Interviewer: The target is an FMN-dependent NADH-azoreductase from Amycolatopsis sp., with this sequence: MMHLLHIDSSIQGNRSVTRKLTARAADVWRTAHPRGTFTYRDLGTNPVPHLDAITGPARLLPAEQHDSAQAASWALSEELVNEIKAADTVLLGLPLYNFGPPSSVKAWVDHLIASGLSV

The starting design is a 70-residue minibinder: GEEAEEARRLFEEVLERLKAPPRRRELVVIVTDRELVDLDDRGRERAVGASEAQRRYLRRIARLLERFMR

Predicted complex (target, then binder):
């Protein structure tokens, strides 16, 4: 059974070209894989919390030493990685603004690195 | 223009590829540079005009995600 991970990151709503294109691609995928499953994550409307001075170092501690904020942040990092690992296709909408990609994408990337899969 | 036509052609190729089961896990990244200019502009003038800095950033993201997708 095929699984699609569909990620949007635009800070614009229905005016986003990127959202329109990823929605069309996702529709094509779902039509072609009618028994497929999918996960949708919208980093633009539901940004991932930033790592900070408390949650950033959590990967340097054993899990039993995490406070509640570190444990929640670590669990989120694992969830994000597991979404990627579960997917046969990752569809990522990535608007590139004049000053770079959305800050929510950076926060998402930081969690992926923090999960102990960083280099 | 020619860049807009190329972007449309590439997008149509992506749509066709999505119709088949992939032979290996795949990453599809759809990139635009027009999210900040939205006032009845001429649509997709910059969709294919990603700067070299933007392309380098995309390659870094792609490499990171590919580490999980094998």
């Amino acid at each position: 059974m095929m699984h699609l991970l569909h990620i949007d990151s635009s800070i614009q709503g229905n005016r986003s070209v990127t959202r329109k294109l990823t929605a069309r691609a996702a529709d094509v995928w779902r039509t072609a894989h009618p028994r497929g499953t999918f996960t949708y994550r919208d980093l633009g409307t539901n940004p991932v919390p930033h790592l900070d001075a408390i949650t950033g170092p959590a990967r340097l501690l054993p899990a039993e030493q995490h406070d509640s904020a570190q444990a929640a942040s670590w669990a989120l990092s694992e969830e994000l990685v597991n979404e990627i690992k579960a997917a046969d296709t990752v569809l990522l909408g990535l608007p590139l603004y004049n000053f770079g990609p959305p800050s929510s994408v950076k926060a998402w990337v930081d969690h992926l690195i923090a999960s102990g899969l960083s280099v | 223009g020619e860049e807009a036509e190329e972007a449309r052609r590439l997008f149509e190729e992506v749509l066709e590829r999505l119709k088949a089961p992939p032979r290996r896990r795949e990453l599809v990244v759809i990139v635009t540079d027009r999210e900040l200019v939205d006032l009845d502009d001429r649509g997709r003038e910059r969709a294919v005009g990603a700067s070299e800095a933007q392309r380098r950033y995309l390659r870094r993201i792609a490499r990171l995600l590919e580490r999980f997708m094998r």

Where does it sit?

Designer: Its first helix lies against the target helix carrying Leu21, Ala25 and Val28. Its first strand pairs with the target strand at Val90 and Leu92, and its second helix covers a hydrophobic patch including the target's Ile84, Trp108 and Leu112. All structures and binding effects here are computed, not measured. Each trial is compared with the parent, the best design so far.

Interviewer: The first trial changes the binder's Pro21 to Leu, Glu35 to Gly and Gln54 to Glu. What do the original residues touch?

Designer: Pro21 grazes the target's Met2 and His33, Glu35 hydrogen-bonds around its Ser10, Ser16 and Thr18, and Gln54 rests on its Leu96. Predicted affinity increases, making this the parent. The binder's Leu21 now packs against Met2, Glu54 stays on Leu96, and Arg34 joins it there. Gly35 has no lasting contact, so the glutamate's hydrogen bonds seem dispensable, though no single mutation can take the credit.

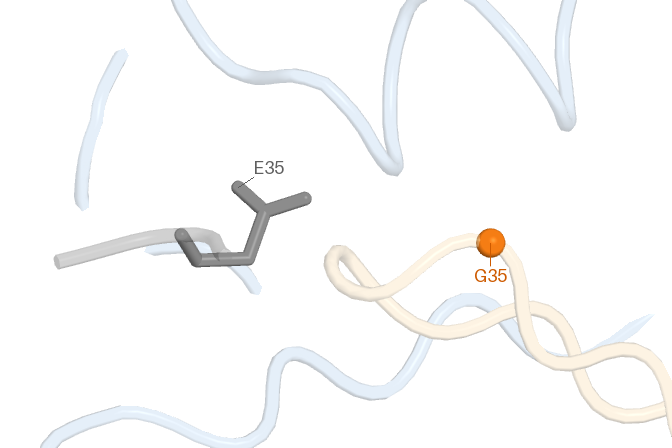
Glu35 to Gly, with the old binder overlaid on the new pose and no target residue close enough to draw; close-ups show old side chains gray, new ones orange and target residues blue. Each close-up shows one of several predicted models, with close polar atoms joined by dashes; the text counts only contacts that most of the models share.

Interviewer: What about Pro22 to Val, Tyr57 to Phe and Met69 to Phe?

Designer: Pro22 lies on the target's Met2, Tyr57 on its Pro101, and Met69 against its Ile84 and Asp88 through Val90. The variant is predicted to bind far worse, and has no reliable pose. A rigid ring may not fit where flexible methionine does, but the other mutations could be responsible.

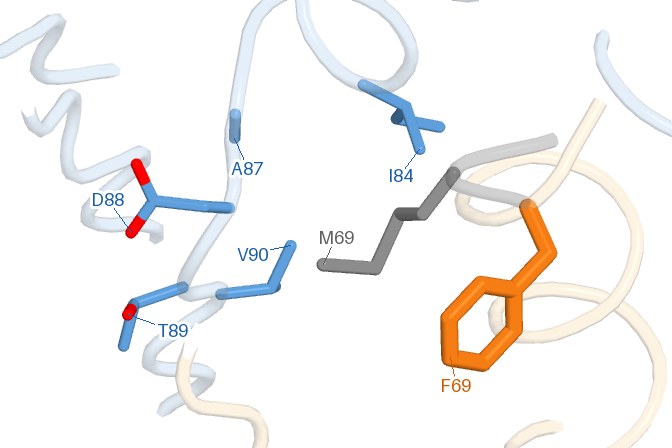
Met69 to Phe, overlaid on the parent's pose, near target Ile84, Asp88 and Val90.

Interviewer: And Ile30 to Asp, in the binder's first strand?

Designer: Ile30 packs against the target's Leu92. The predicted effect is strongly negative, and the binder cannot be placed with confidence. Burying a charge among hydrophobic side chains is probably costly, and aspartate also suits strands poorly.

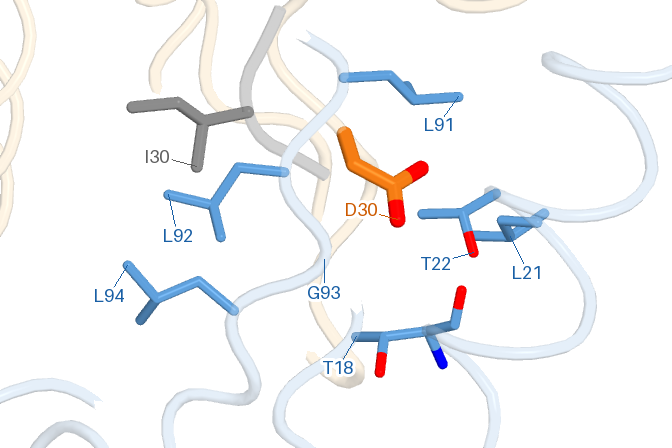
Ile30 to Asp, overlaid on the parent's pose, near target Leu21, Leu92 and Leu94.

Interviewer: What happens with Glu26 to Pro?

Designer: Glu26, in the loop before that strand, only brushes the target's Asp88. This mutation is predicted to improve binding and is carried forward. Proline makes equally little contact, but the binder's Lys19 gains a backbone hydrogen bond with target His33, and Met69 reaches target Ala87. Proline may stiffen the loop, and removing a negative charge near Asp88 may help.

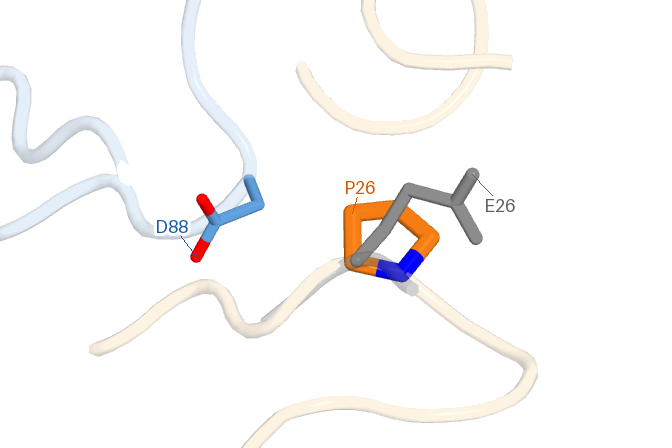
Glu26 to Pro, beside target Asp88.

Interviewer: How does reversing a charge, Arg23 to Glu, fare?

Designer: Arg23 has no steady partner on the target. Predicted affinity is essentially unchanged, so the parent stays. Glutamate finds no partner either, which suggests this loop position faces solvent.

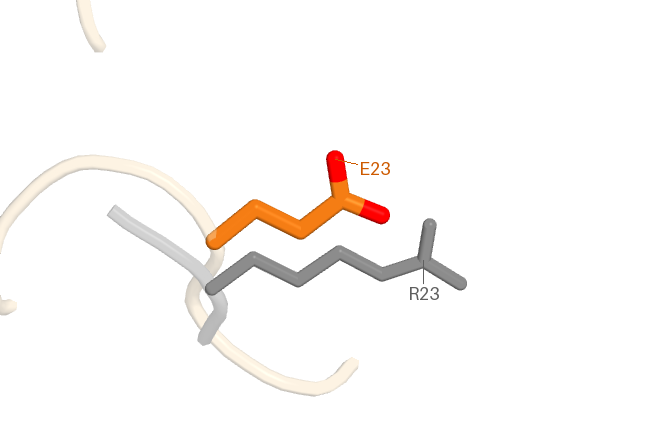
Arg23 to Glu, with no target residue close enough to draw.

Interviewer: And its neighbor, Pro22 to His?

Designer: Pro22 sits against the target's Met2 and Asp88. Predicted affinity decreases, and the mutation is dropped. Histidine holds neither contact, although the binder's Leu15 gains one with target Arg24. The lost packing or a looser loop might contribute.

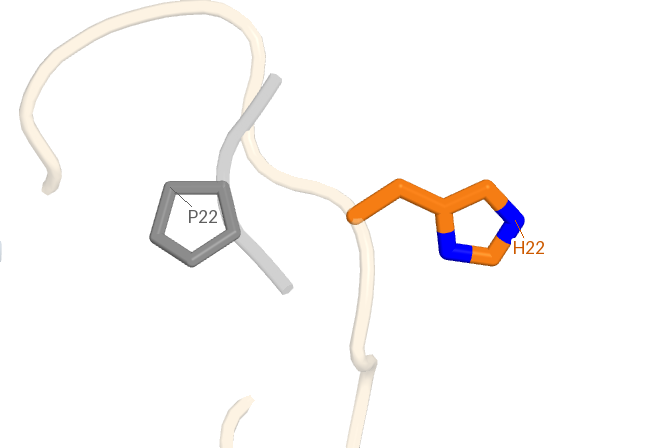
Pro22 to His, with the old binder overlaid on the new pose and no target residue close enough to draw.

Interviewer: What does pairing Leu18 to Asp with Leu65 to Ile do?

Designer: Leu18 covers the target's Ala25 and Trp29, and Leu65 its Ile84 and Trp108. The pair is predicted to impair binding and is not kept. Asp18 loses its hold, while Ile65 keeps Trp108 and trades Ile84 for Val90. Other contacts along the first helix shift, and the binder's Arg8 approaches the like-charged target Arg24. I suspect the aspartate on a hydrophobic face, but it isn't isolated.

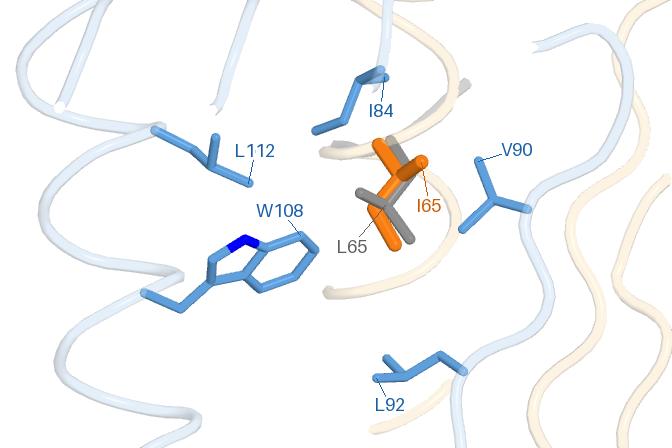
Leu65 to Ile, among target Ile84, Val90 and Trp108.

Interviewer: Suppose it is Leu18 to Met, with Asp33 to Met and Ile61 to Ala?

Designer: Leu18 has those same partners, Asp33 touches the target's Pro95 and hydrogen-bonds to its Leu96 backbone, and Ile61 meets its Val109. The predicted effect is negative, so the parent stands. Met18 preserves the packing and makes a backbone hydrogen bond with target His33. Met33 touches Thr18 and Pro95 but loses the hydrogen bond, Ala61 falls short of Val109, and the binder's Arg34 stops packing on Leu96. Those losses seem likelier causes than Met18.

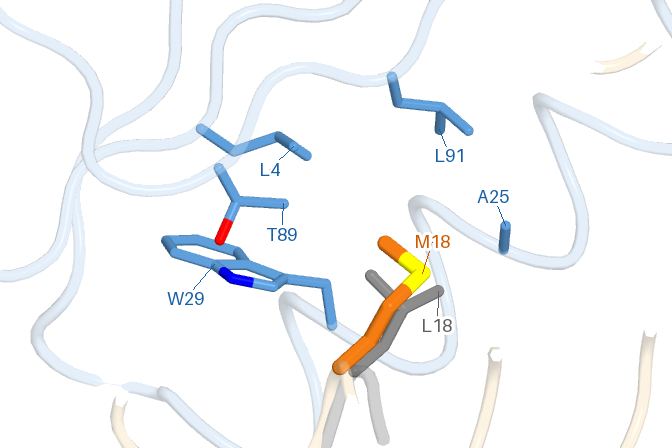
Leu18 to Met, near target Ala25, Trp29 and Leu91.

Interviewer: What about Phe68 to Leu?

Designer: Phe68 spans the target's Val81, Ile84, Lys85 and Leu112. Binding is predicted to stay about the same, and the parent is retained. Leucine reaches only Ile84 and Leu112, which apparently suffices. The binder's Lys19 also loses its bond to target His33, and its Leu21 leaves Met2, without evident cost.

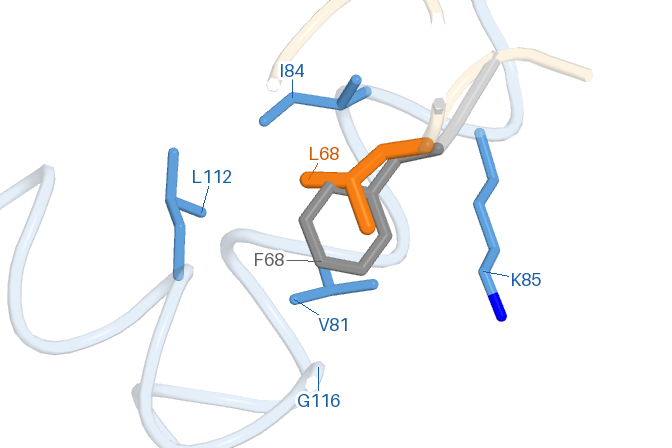
Phe68 to Leu, among target Val81, Ile84, Lys85 and Leu112.

Interviewer: And Pro22 to Tyr together with Arg34 to Ile?

Designer: Pro22 rests on the target's Met2 and Asp88, while Arg34 packs against its Leu96 and hydrogen-bonds to that backbone. The predicted effect is neutral, and neither mutation is kept. Tyr22 makes no steady contact, and Ile34 only skims Leu96. Since tyrosine gives up the same packing as histidine, that loss alone doesn't readily explain the histidine result.

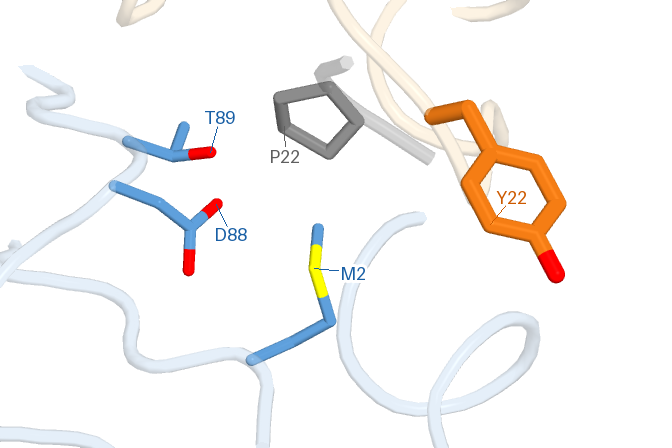
Pro22 to Tyr, near target Met2, Asp88 and Thr89.

Interviewer: How about Phe11 to Glu, in the first helix?

Designer: Phe11 lies across the target's Leu21, Arg24 and Ala25. This variant is predicted to bind worse and is set aside. Glutamate keeps only Leu21, with no salt bridge to Arg24. The binder's Leu15 also slips off target Ala25 and Val28, and Leu18 off Trp29, so the ring probably helps seat the whole helix.

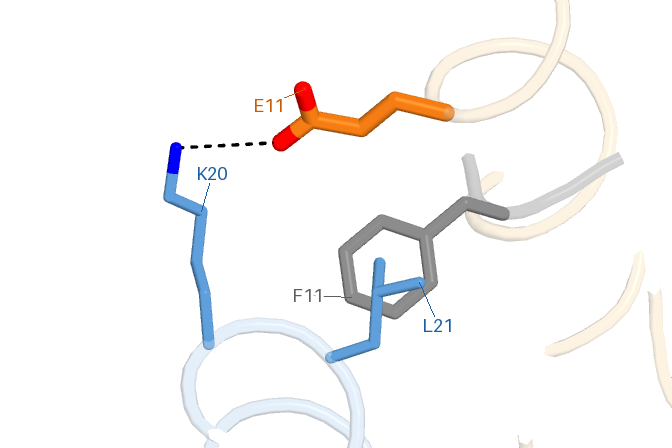
Phe11 to Glu, with the old binder overlaid on the new pose, near target Lys20 and Leu21.

Interviewer: What comes of Lys19 to Leu and Leu64 to Ile?

Designer: Lys19 packs against the target's Val28 and Ala32 and has that backbone hydrogen bond with His33; Leu64 touches its Leu112. Predicted affinity decreases, leaving the parent in place. Leu19 keeps the packing without the bond, Ile64 adds target Ile113, and Pro22 leaves Met2. Similar losses are tolerated in other trials, so the contacts don't explain this well.

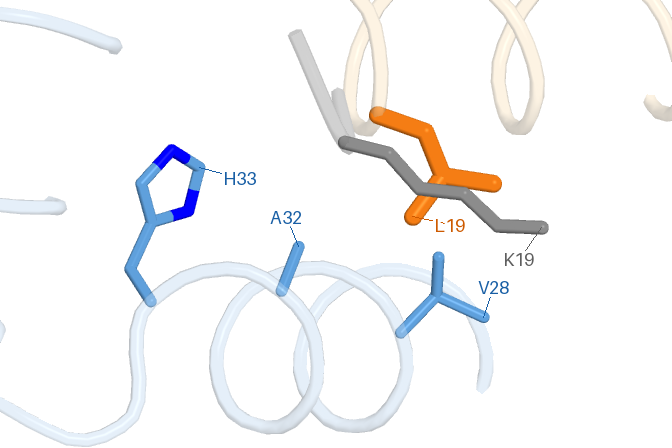
Lys19 to Leu, beside target Val28, Ala32 and His33.

Interviewer: And the binder's Arg24 to Gly with Asp38 to Val?

Designer: Neither original residue has a steady contact with the target. The predicted effect is positive, and this becomes the parent. The replacements make no steady contact either, but the binder's Thr32 now packs against target Leu94. The benefit may be indirect: glycine could ease a turn in the loop, and valine could stabilize the second strand.

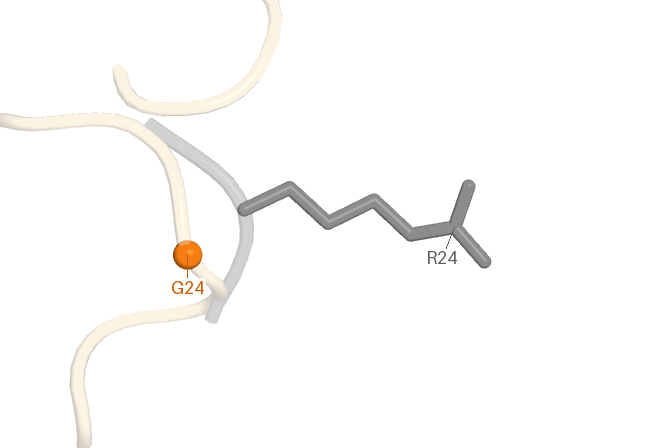
Arg24 to Gly, with no target residue close enough to draw.

Interviewer: What about Pro26 to Ser, Ala50 to Leu and Leu58 to Val?

Designer: Pro26 grazes the target's Asp88, Ala50 grazes its Leu96, and Leu58 packs against its Leu94. Predicted affinity hardly moves, so the parent stays. Ser26 settles on Asp88, Leu50 still only brushes Leu96, and the shorter Val58 makes slight contact with Leu94 and Leu96. The binder's Pro22 and Leu27 lose some packing. These positions may be tolerant, or the effects may cancel.

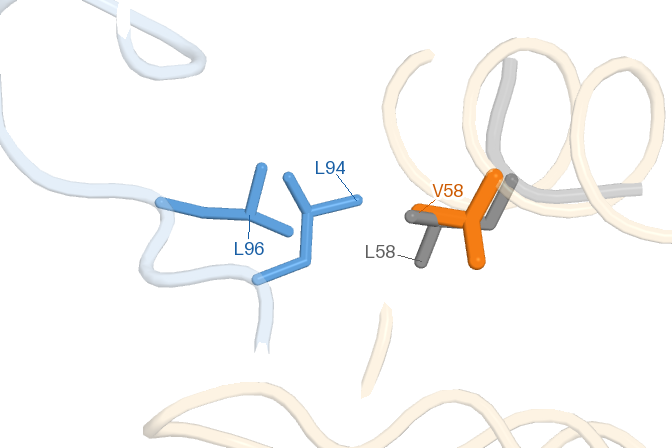
Leu58 to Val, near target Leu94 and Leu96.

Interviewer: How do the binder's Val28 to Asn and Thr32 to Arg fare?

Designer: Val28, in the first strand, lightly touches the target's Val90, and Thr32 nestles against its Leu94 and Leu96. Predicted affinity decreases sharply, and both are discarded. Asn28 still grazes Val90, but Arg32 keeps only Leu96, and the binder's Arg34 loses its hydrogen bond there. Asparagine may weaken the strand, and a long, charged arginine may fit badly beside the leucines.

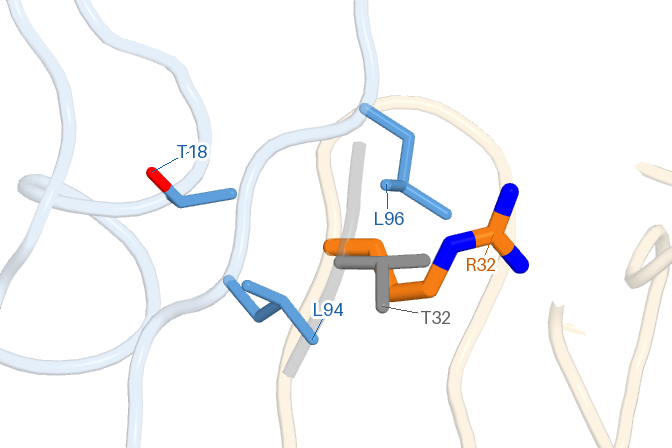
Thr32 to Arg, near target Thr18, Leu94 and Leu96.

Interviewer: And Leu18 to Ala, Ile61 to Leu and Phe68 to Leu?

Designer: Leu18 covers the target's Ala25 and Trp29 and has a backbone hydrogen bond with His33. Ile61 meets its Val109, and Phe68 spans the patch around its Ile84 and Leu112. Together the mutations are predicted to impair binding, so they are not adopted. Ala18 loses contact, Leu61 only skims Val109 and nearby leucines, and Leu68 keeps Ile84 and Leu112. Because Phe68 to Leu alone is neutral in an earlier parent, poorer filling at 18 or 61 is the likelier cause.

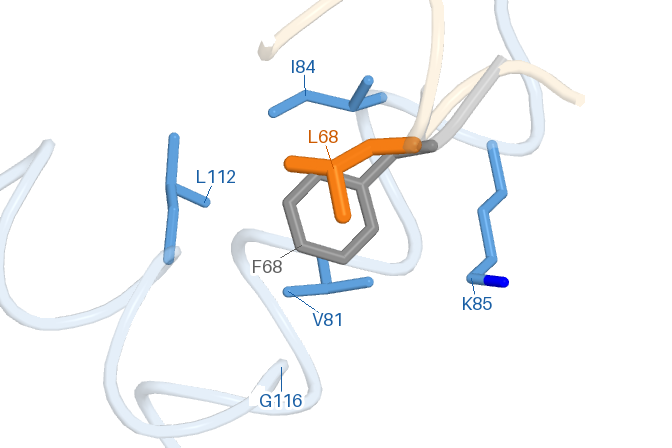
Phe68 to Leu, beside target Ile84, Leu112 and Gly116.

Interviewer: What does Tyr57 to Gln do?

Designer: Tyr57 leans on the target's Pro101. Predicted affinity remains about level, and the parent is kept. Glutamine just brushes Gly100 and Pro101, so the ring seems to contribute little.

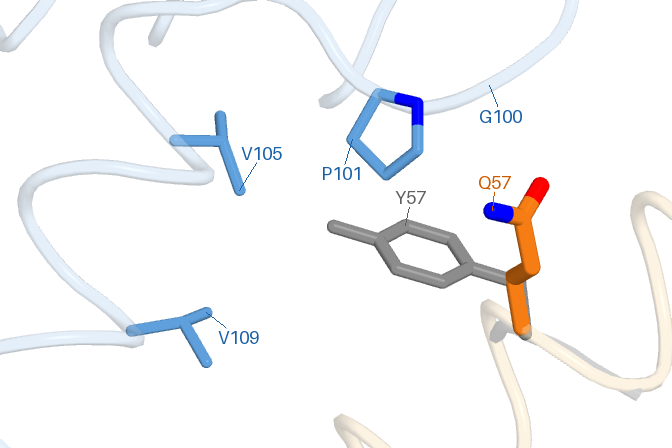
Tyr57 to Gln, near target Gly100, Pro101 and Val105.

Interviewer: Which design is best overall?

Designer: The one carrying Pro21 to Leu, Arg24 to Gly, Glu26 to Pro, Glu35 to Gly, Asp38 to Val and Gln54 to Glu. It is predicted to bind far better than the start, with a confidently modelled interface. Its sequence is: GEEAEEARRLFEEVLERLKALPRGRPLVVIVTDRGLVVLDDRGRERAVGASEAERRYLRRIARLLERFMR

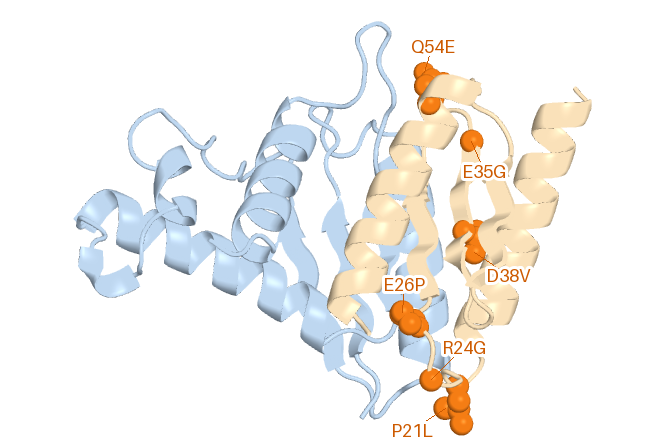
The final complex, with the target pale blue, the binder pale orange and side chains that differ from the start as orange spheres.

Interviewer: So what does this target want from a binder?

Designer: The predictions favor a paired strand flanked by hydrophobic helix faces. In the best design, the binder's Leu27, Val29 and Val31 make backbone hydrogen bonds along the target from Asp88 to Leu94, a role held at the start by positions 26, 28 and 30. Position 30 wants a hydrophobic side chain against target Leu92. Keeping Val28 and the compact Thr32 is also favored, though they are changed only together.

On the first helix, the predictions favor large nonpolar residues at 11 and probably 18, facing the target's Leu21, Ala25 and Trp29. On the second, the best design keeps Ile61, Leu64, Leu65 and Met69 over the hydrophobic patch, although none is changed alone. Position 68 accepts phenylalanine or leucine, and 57 needs no ring.

Away from the core, they favor proline over histidine at 22, proline over glutamate at 26, and the pairing of Gly24 with Val38, perhaps by shaping the binder itself. Avoid acidic residues at 11 and 30, and be wary of charge at 18 or 32 and of shrinking 18 or 61.